Scientist: What stands out on this target, a winged helix-turn-helix domain-containing protein from Adlercreutzia, is a tryptophan in a loop, near a run of arginines on a helix. Domains of this family typically bind DNA. Here are the two chains, the second being an 88-residue minibinder.

Target: MNVRTGNVRLAGKRVELTPKESRIMAVLASHPGEVYSKRDLIEEIWGEEYLDSSIAISVYIRRIRAKLEPDPSEPRYVQTVWHCGYRLADEEDEKRDSSGE

Starting binder: SNEERLRLIRRDRRMIRELRRLRKDHRVSIREVREEIRQVRASNASSEKSLYREAMLLYELSELQRERDQQLKFERRVVRRYRRRLRQ

Predicted complex (target, then binder):
Amino acid sequence: MNVRTGNVRLAGKRVELTPKESRIMAVLASHPGEVYSKRDLIEEIWGEEYLDSSIAISVYIRRIRAKLEPDPSEPRYVQTVWHCGYRLADEEDEKRDSSGE
Amino acid sequence: SNEERLRLIRRDRRMIRELRRLRKDHRVSIREVREEIRQVRASNASSEKSLYREAMLLYELSELQRERDQQLKFERRVVRRYRRRLRQ
């Protein structure tokens, strides 16, 4: 999976993300495997003045998963870490999940 | 300064517009998650996978509901601040 400037390719098909969705993916993809809290994402994408807003990051994650995941109910790439936040699967996770593909 | 005041007024206006849009998106997502929970429960599946999926959806719903309440409180604070700055 490649993440680039507002457009993401999955299985050769171009997937269009909205600006906020693209920003979220860019943050997650900057350090695959690293867990980003909702607070981290709010600060990076909306800024400090929104930190107390409790913006529902999960709304955007659901939309991203609907566009990128083969089965959004069993996300393979954009993962929830319960009570901590979200992460993008890193290369080691992708190799384990793909089983020699 | 008056320039800084005007800049902050414009920022507050932008924030209010964004928060109102997010509130609409939030309501839609709560409805969607509730519907997905109904679907998982109706599937007659009792597998470990099905139970985990329901737990994940319930967790997400709880988070959305808490965030909805907090986001409304924050929006009210921004609106109050915006109105105060306009009156100066």

What does the binder face?

Colleague: That tryptophan is the target's Trp82. Around it lie basic residues (Lys38, Arg62, Arg63, Arg65), acidic ones (Glu49, Asp52, Asp71, Glu74) and a loop from Ser53 to Ala56. The binder covers them with two helices. Everything here is computed, structures and outcomes alike: none of these proteins has been made or assayed, and every effect on binding is a prediction.

Scientist: The starting design is the first parent, then. Take glutamine in place of Leu22, on the binder's first helix, together with arginine in place of Tyr52, on its second.

Colleague: This candidate ranks better than the parent and replaces it. Leu22 rests against target residues Ile55 and Tyr60. Gln22 keeps the Ile55 contact and adds hydrogen bonds to Tyr60 and to the backbone of Ala56. Tyr52 only grazes Trp82, and Arg52 finds no lasting partner. A polar side chain probably suits position 22 because it can satisfy polar groups there, but the two replacements arrive together, so the credit stays shared.

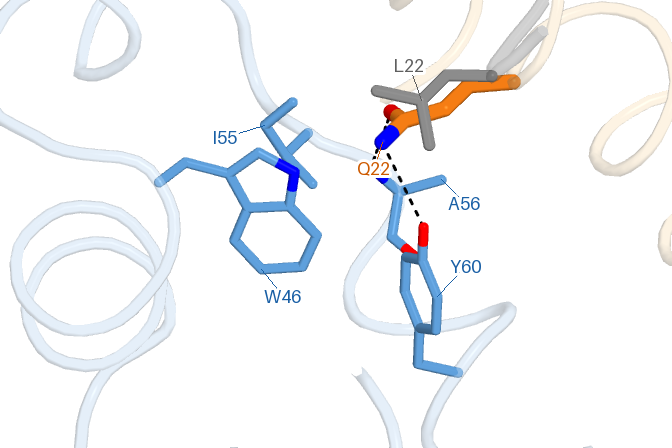
Glutamine in place of Leu22, with the old side chain gray, the new one orange and target residues Trp46, Ile55, Ala56 and Tyr60 blue. Each close-up shows one of several predicted models, with close polar atoms joined by dashes; the text goes by what most predictions agree on, which may be fewer bonds.

Scientist: Next, lysine in place of Glu18 on helix 1, with tyrosine in place of Gln70 on helix 2.

Colleague: Predicted binding is reduced, so the parent stays. Glu18 lightly touches the target's Trp46, Tyr50 and Tyr60; Lys18 holds nothing steadily. Gln70 has a hydrogen bond to Ser54, whereas Tyr70 lies against Asp52 and Ser54. The binder's Gln22 also loses its contacts with Ile55 and the Ala56 backbone, which may explain the drop. Neither replacement can be blamed alone.

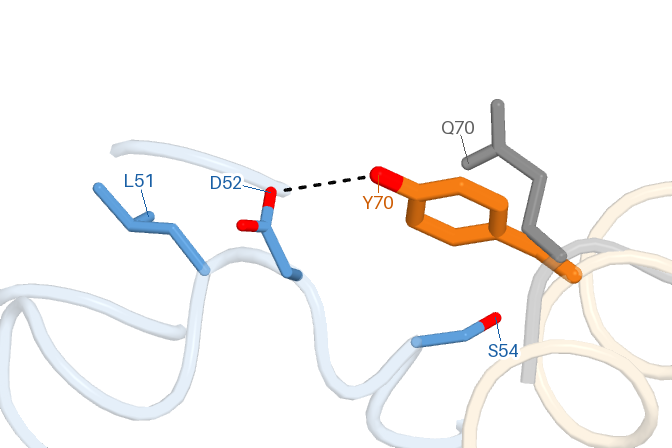
Tyrosine in place of Gln70, with target residues Leu51, Asp52 and Ser54.

Scientist: What about aspartate in place of Arg66, on helix 2?

Colleague: It is predicted to be tolerated, with no real change in rank, and the parent is kept. Arg66 sits near the target's Lys38, positive beside positive. Asp66 removes that clash of charge but makes no steady contact of its own, which may be why nothing is gained.

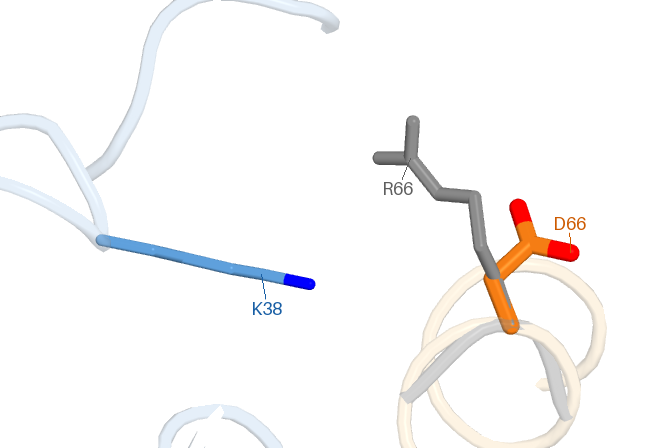
Aspartate in place of Arg66, with target residue Lys38.

Scientist: Two glutamates on helix 2 now: arginine in place of Glu60 and threonine in place of Glu67.

Colleague: A large predicted loss; the parent stands. Glu60 forms salt bridges with the target's Arg62 and Arg65, while Arg60 only brushes Ser58. Glu67 pairs with Lys38 and hydrogen-bonds to Ser58 and to the backbone of Ile57 and Ser58. Thr67 keeps just a contact with Ala56 and a new one with Ser54. Losing two negative charges against a basic surface is the likely reason, though this pair can't say which matters more.

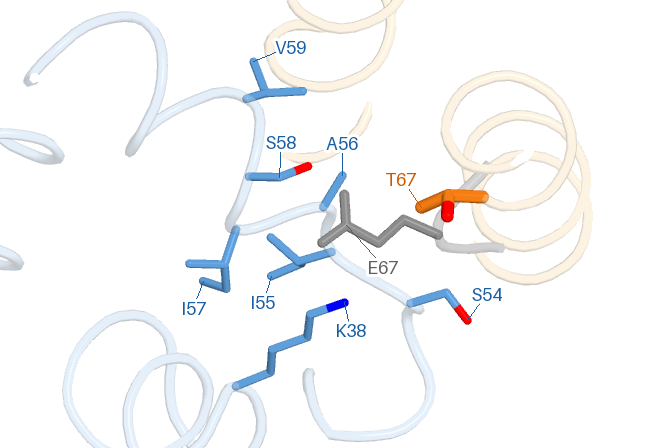
Threonine in place of Glu67, with target residues Lys38, Ser54, Ile55, Ala56, Ile57, Ser58 and Val59.

Scientist: Try asparagine in place of Met15 on helix 1, plus arginine in place of Lys49 on helix 2.

Colleague: Predicted affinity is essentially unchanged, and the parent remains. Met15 leans on the target's Glu49 and Tyr50, contacts that Asn15 gives up. Arg49 stays against Glu74, as Lys49 does, and now forms a salt bridge with it. One plausible reading is that the gain at one end offsets the loss at the other.

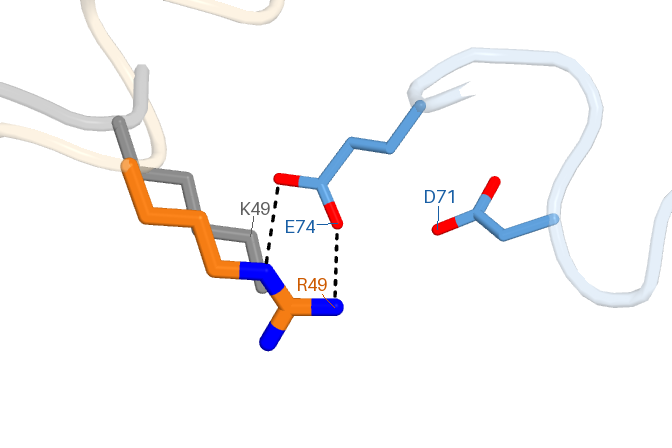
Arginine in place of Lys49, with target residues Asp71 and Glu74.

Scientist: And lysine in place of Glu60, with nothing else altered?

Colleague: This single replacement is predicted to be strongly damaging, so it isn't carried forward. Glu60's salt bridges to the target's Arg62 and Arg65 vanish, and Lys60 puts a positive charge beside two others. Repulsion where there was attraction is the probable cause. New contacts from the binder's Glu18, Leu19 and Ser29 do not make up for it.

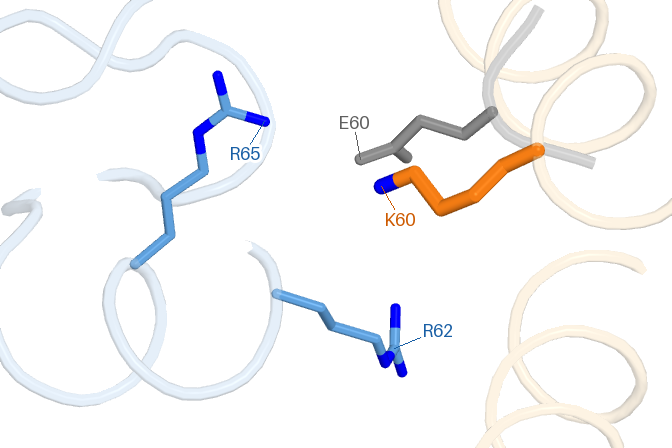
Lysine in place of Glu60, with target residues Arg62 and Arg65.

Scientist: Consider tyrosine in place of Ser29, on helix 1, alongside lysine in place of Arg77, near the end of helix 2.

Colleague: The candidate ranks worse, and the parent holds. Ser29 merely grazes the target's Val59 and Arg62. Tyr29 reaches much more: Val59, Arg62 and Arg63, including a hydrogen bond to Arg63. Arg77's slight touch on Asp52 disappears with Lys77. The binder's His26 loses Val59, so the larger side chain may be crowding its neighbor, but the pair leaves that unproven.

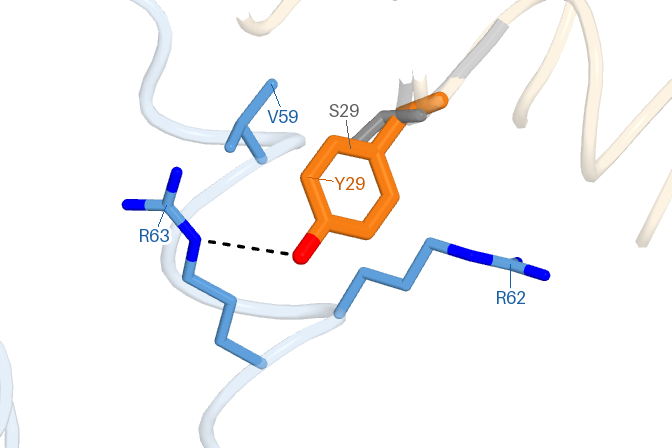
Tyrosine in place of Ser29, with target residues Val59, Arg62 and Arg63.

Scientist: Suppose glutamine takes the place of Tyr59 and lysine the place of Glu60, side by side on helix 2.

Colleague: Predicted affinity is far lower, and the parent is unchanged. Tyr59 lies against the target's Thr80 and Trp82 and hydrogen-bonds to the backbone of His83; Glu60 holds Arg62 and Arg65. The modelled complex is too uncertain for the new contacts to be read. Lysine at 60 is already strongly damaging by itself, so the reversed charge could account for this result, and the share due to Gln59 is unknown.

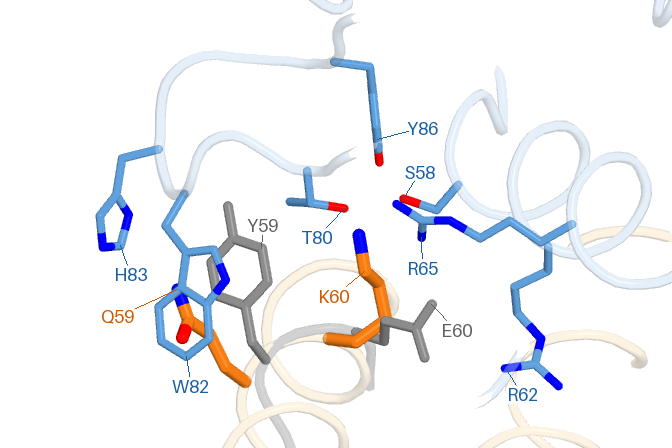
Glutamine in place of Tyr59 and lysine in place of Glu60, laid onto the earlier design's pose, with target residues Ser58, Arg62, Arg65, Thr80, Trp82, His83 and Tyr86.

Scientist: Tyr59 again, this time with histidine in its place, and glutamine in place of Leu19 on helix 1.

Colleague: A predicted loss, plain but not among the largest; the parent stays. His59 still rests on the target's Trp82 but drops Thr80 and the hydrogen bond to the His83 backbone. Leu19 and Gln19 both make only glancing contact. The smaller ring at 59 probably covers less of the loop, though Gln19 may contribute.

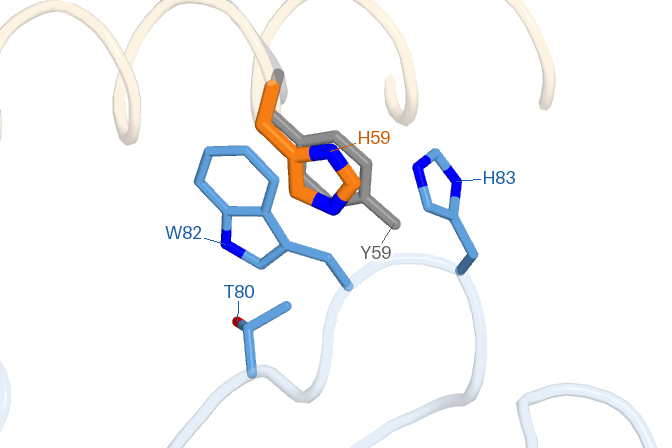
Histidine in place of Tyr59, with target residues Thr80, Trp82 and His83.

Scientist: Now leucine in place of Ser29 and isoleucine in place of Phe74, which is toward the end of helix 2.

Colleague: Predicted binding is much reduced, and neither replacement is kept. In the parent, Phe74 sits against the target's Asp52 and Ser53, while Ser29 barely meets Val59 and Arg62. The new complex is not modelled with enough confidence to trace its contacts. Losing an aromatic ring at 74 may matter, but nothing here separates it from Leu29.

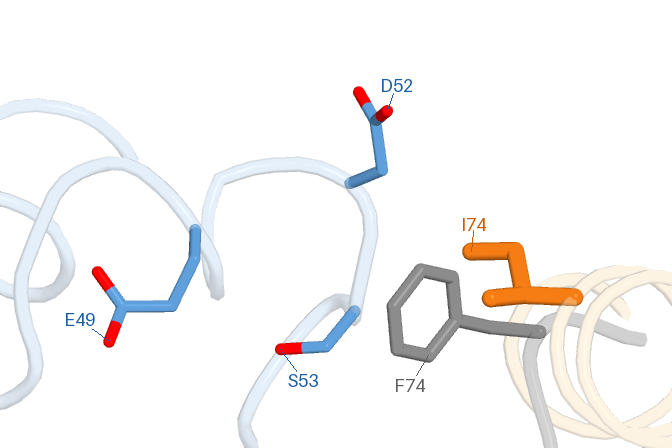
Isoleucine in place of Phe74, with target residues Glu49, Asp52 and Ser53.

Scientist: What do glutamate in place of Asp25, on helix 1, and tyrosine in place of Leu64, on helix 2, do together?

Colleague: They rank far worse, leaving the parent in place. Asp25 has a salt bridge with the target's Arg63; Glu25, with the same charge on a longer side chain, only skims Arg63 and Val59. Tyr64 actually touches more than Leu64 does, adding Val59 and Arg62 to Ser58. The lost salt bridge is the likelier culprit, but that is an inference from a pair.

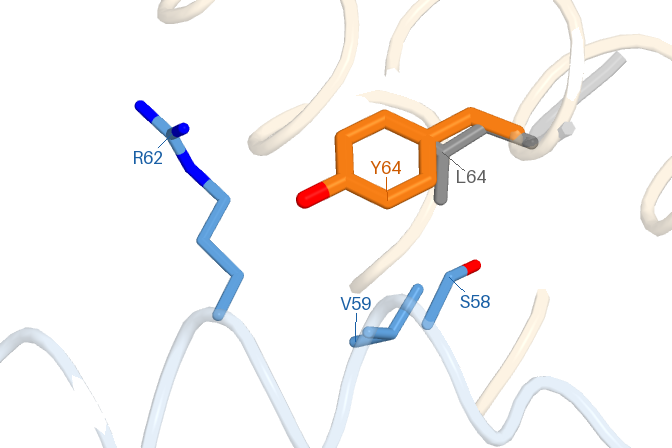
Tyrosine in place of Leu64, with target residues Ser58, Val59 and Arg62.

Scientist: Tryptophan in place of Glu67, alone?

Colleague: Strongly damaging, by prediction, and the parent survives. Trp67 lies against the target's Lys38 and Ser54, but the salt bridge to Lys38 is gone, as are the hydrogen bonds to Ser58 and to the backbone of Ile57 and Ser58. A bulky neutral side chain probably can't replace a small acidic one here. The binder's Arg11 gains a salt bridge with Glu49, which doesn't compensate.

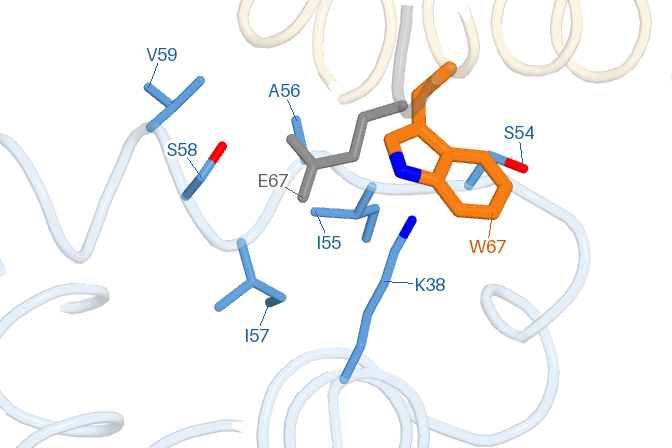
Tryptophan in place of Glu67, with target residues Lys38, Ser54, Ile55, Ala56, Ile57, Ser58 and Val59.

Scientist: And tyrosine in place of Glu60, also alone?

Colleague: The predicted loss is large once more; the parent is retained. Tyr60 on the binder just touches the target's Arg65, and both salt bridges are lost. The binder's Glu32 lets go of Arg62 as well. Since tyrosine adds no positive charge, the missing negative charge seems costly even without repulsion.

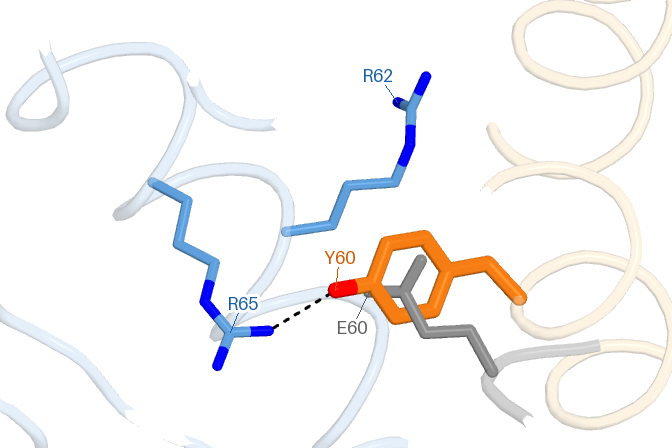
Tyrosine in place of Glu60, with target residues Arg62 and Arg65.

Scientist: Back near Trp82: phenylalanine in place of Met56, on helix 2.

Colleague: It is predicted to be advantageous, and this candidate becomes the parent. Met56 rests on the target's Trp82. Phe56 turns instead to Ser73 and Pro75, and the binder's Arg53 picks up a hydrogen bond to Ser73. A flat aromatic ring probably suits the proline well. With only one replacement made, the gain belongs to Phe56.

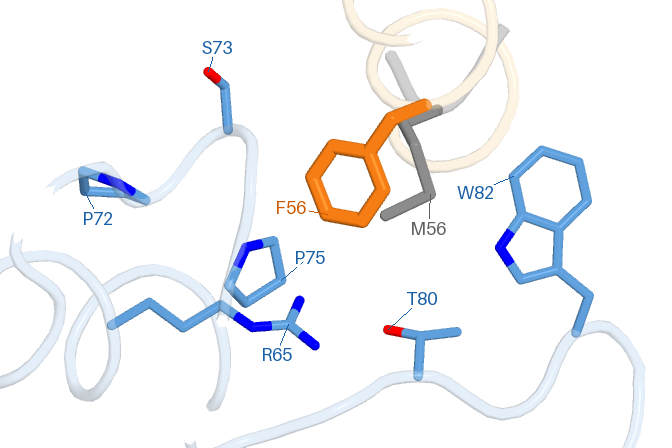
Phenylalanine in place of Met56, with target residues Arg65, Pro72, Ser73, Pro75, Thr80 and Trp82.

Scientist: On that parent, lysine in place of Arg53 and tyrosine in place of Gln70, both on helix 2.

Colleague: Rank barely moves, so the parent doesn't change. Lys53 stays against the target's Ser73 but loses Arg53's hydrogen bond. Tyr70 exchanges a hydrogen bond to Ser54 for contact with Asp52 and Ser54. Similar contact is kept at both places, which may be why the pair is tolerated. Tyr70 also appears in the weaker-ranked pair with Lys18, so this hints, without proving, that Lys18 does more of the harm there.

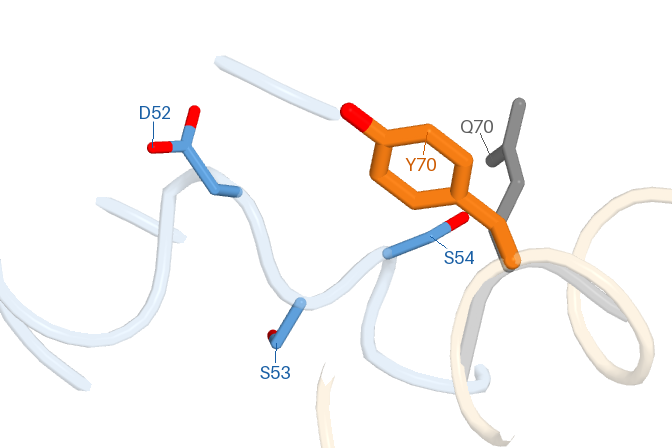
Tyrosine in place of Gln70, with target residues Asp52, Ser53 and Ser54.

Scientist: Then alanine in place of Val33, on helix 1, and asparagine in place of Gln70.

Colleague: Predicted binding is improved, and both replacements enter the parent. Their own contacts shrink, though: Ala33 scarcely meets the target's Arg62, where Val33 rests on it, and Asn70 only grazes Ser53 and Ser54, without Gln70's hydrogen bond. Elsewhere the binder's Leu57 gains Ser73 and Leu64 gains Arg62. Those gains may help, but the contacts don't fully explain the result, and the credit can't be divided.

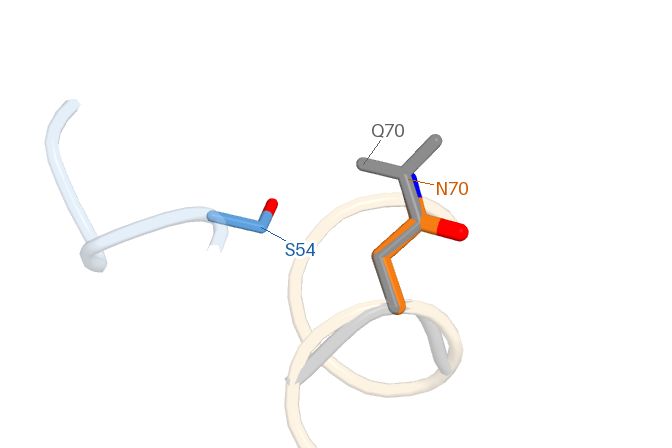
Asparagine in place of Gln70, with target residue Ser54.

Scientist: Isoleucine in place of Phe56, with lysine in place of Glu67?

Colleague: This one ranks far worse, and the parent remains. Phe56 holds the target's Ser73 and Pro75; Glu67 holds Lys38, Ala56 and Ser58. The new complex can't be modelled confidently, so its contacts stay unknown. Lys67 would bring a positive charge toward Lys38, a likely source of trouble, but Ile56 can't be cleared or blamed.

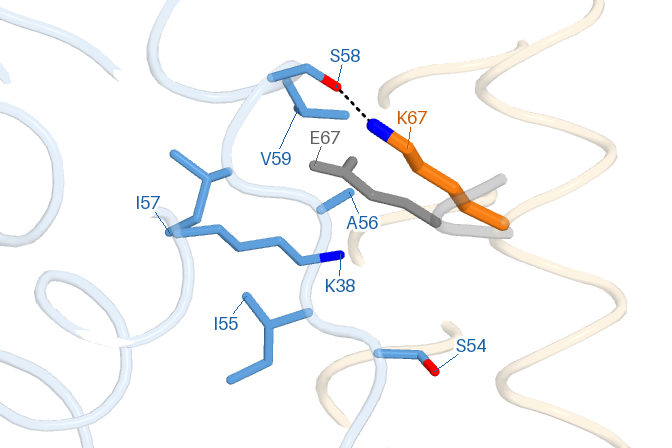
Lysine in place of Glu67, with target residues Lys38, Ser54, Ile55, Ala56, Ile57, Ser58 and Val59.

Scientist: How about phenylalanine twice on helix 2, in place of Ala55 and of Arg77?

Colleague: No meaningful change is predicted, and the parent is kept. Ala55 just touches the target's Trp82, whereas Phe55 lies firmly against it. Phe77 makes no steady contact in place of Arg77's faint one with Asp52. The binder's Arg53 loses Glu74, which may cancel what the new aromatic contact offers.

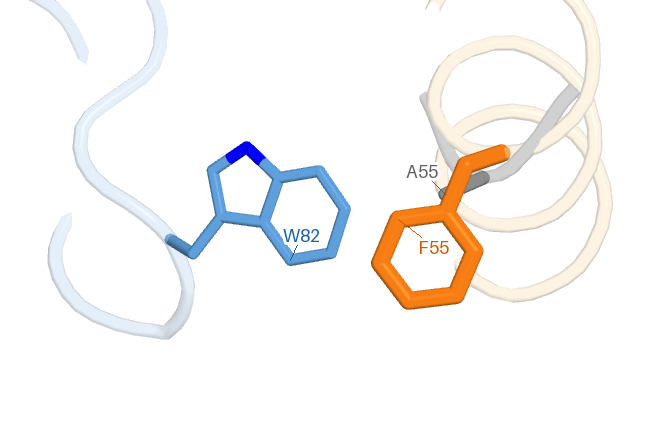
Phenylalanine in place of Ala55, with target residue Trp82.

Scientist: Alanine in place of Ser29 and isoleucine in place of Leu64?

Colleague: The pair is predicted to be tolerated, ranking level with the parent, which stays. Ala29 grazes the target's Val59 and Arg62 just as Ser29 does. Ile64 touches Ser58 and Arg62 only lightly and loses Val59, and the binder's His26 loses Val59 too. Both new side chains are close in size to the old ones, which may be why so little shifts.

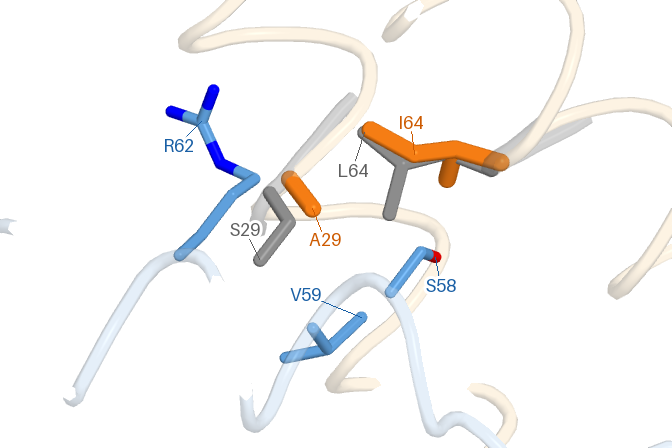
Isoleucine in place of Leu64 and alanine in place of Ser29, with target residues Ser58, Val59 and Arg62.

Scientist: So which design finishes on top?

Colleague: The parent as it now stands, carrying Gln22, Ala33, Arg52, Phe56 and Asn70. It ranks far better than the starting design, and its interface is modelled with confidence. Arg52, idle when it first appears, now forms a salt bridge with the target's Glu74.

Final binder: SNEERLRLIRRDRRMIRELRRQRKDHRVSIREAREEIRQVRASNASSEKSLRREAFLLYELSELQRERDNQLKFERRVVRRYRRRLRQ

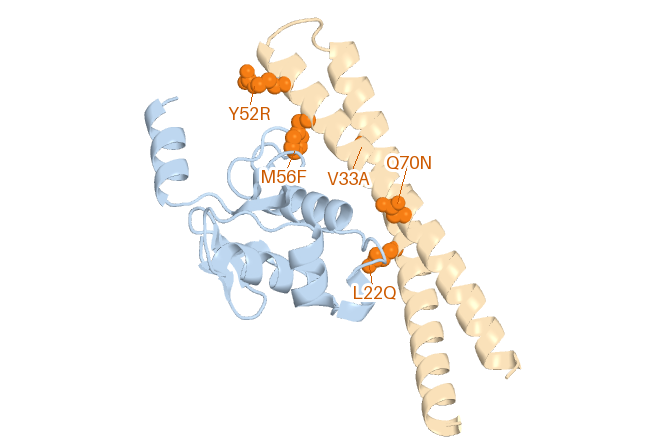
The whole final complex, with the target pale blue, the binder pale orange and the side chains that differ from the start shown as orange spheres.

Scientist: What does this target want from a binder?

Colleague: Above all, the predictions favor negative charge facing its basic residues. Glu60 against Arg62 and Arg65, and Glu67 against Lys38 and Ser58, are the clearest cases: every replacement tried at either place removes the acid and ranks far worse, including single replacements at each. Asp25 against Arg63 looks similar, but its evidence comes from a pair.

Near the Trp82 loop, the predictions favor aromatic side chains. Phe56 earns its place alone, against Ser73 and Pro75. Tyr59, which reaches Thr80, Trp82 and His83, looks worth keeping, although both of its replacements come with partners. Phe74 may deserve the same caution. Gln22 looks useful for its polar contact with Ala56, with credit shared with Arg52; Ala33 and Asn70 likewise succeed only as a pair.

Scientist: And what should be avoided?

Colleague: Positive or neutral side chains at 60 and 67, first of all. Larger side chains at 29 are doubtful, since tyrosine and leucine both appear in losing pairs while alanine sits in a tolerated one. Extra contact alone is a poor guide: Trp67 makes new contacts and still ranks far worse. There is more freedom at 66, where aspartate changes little, and apparently at 15, 49, 55 and 77, where at least one replacement is tolerated in a pair.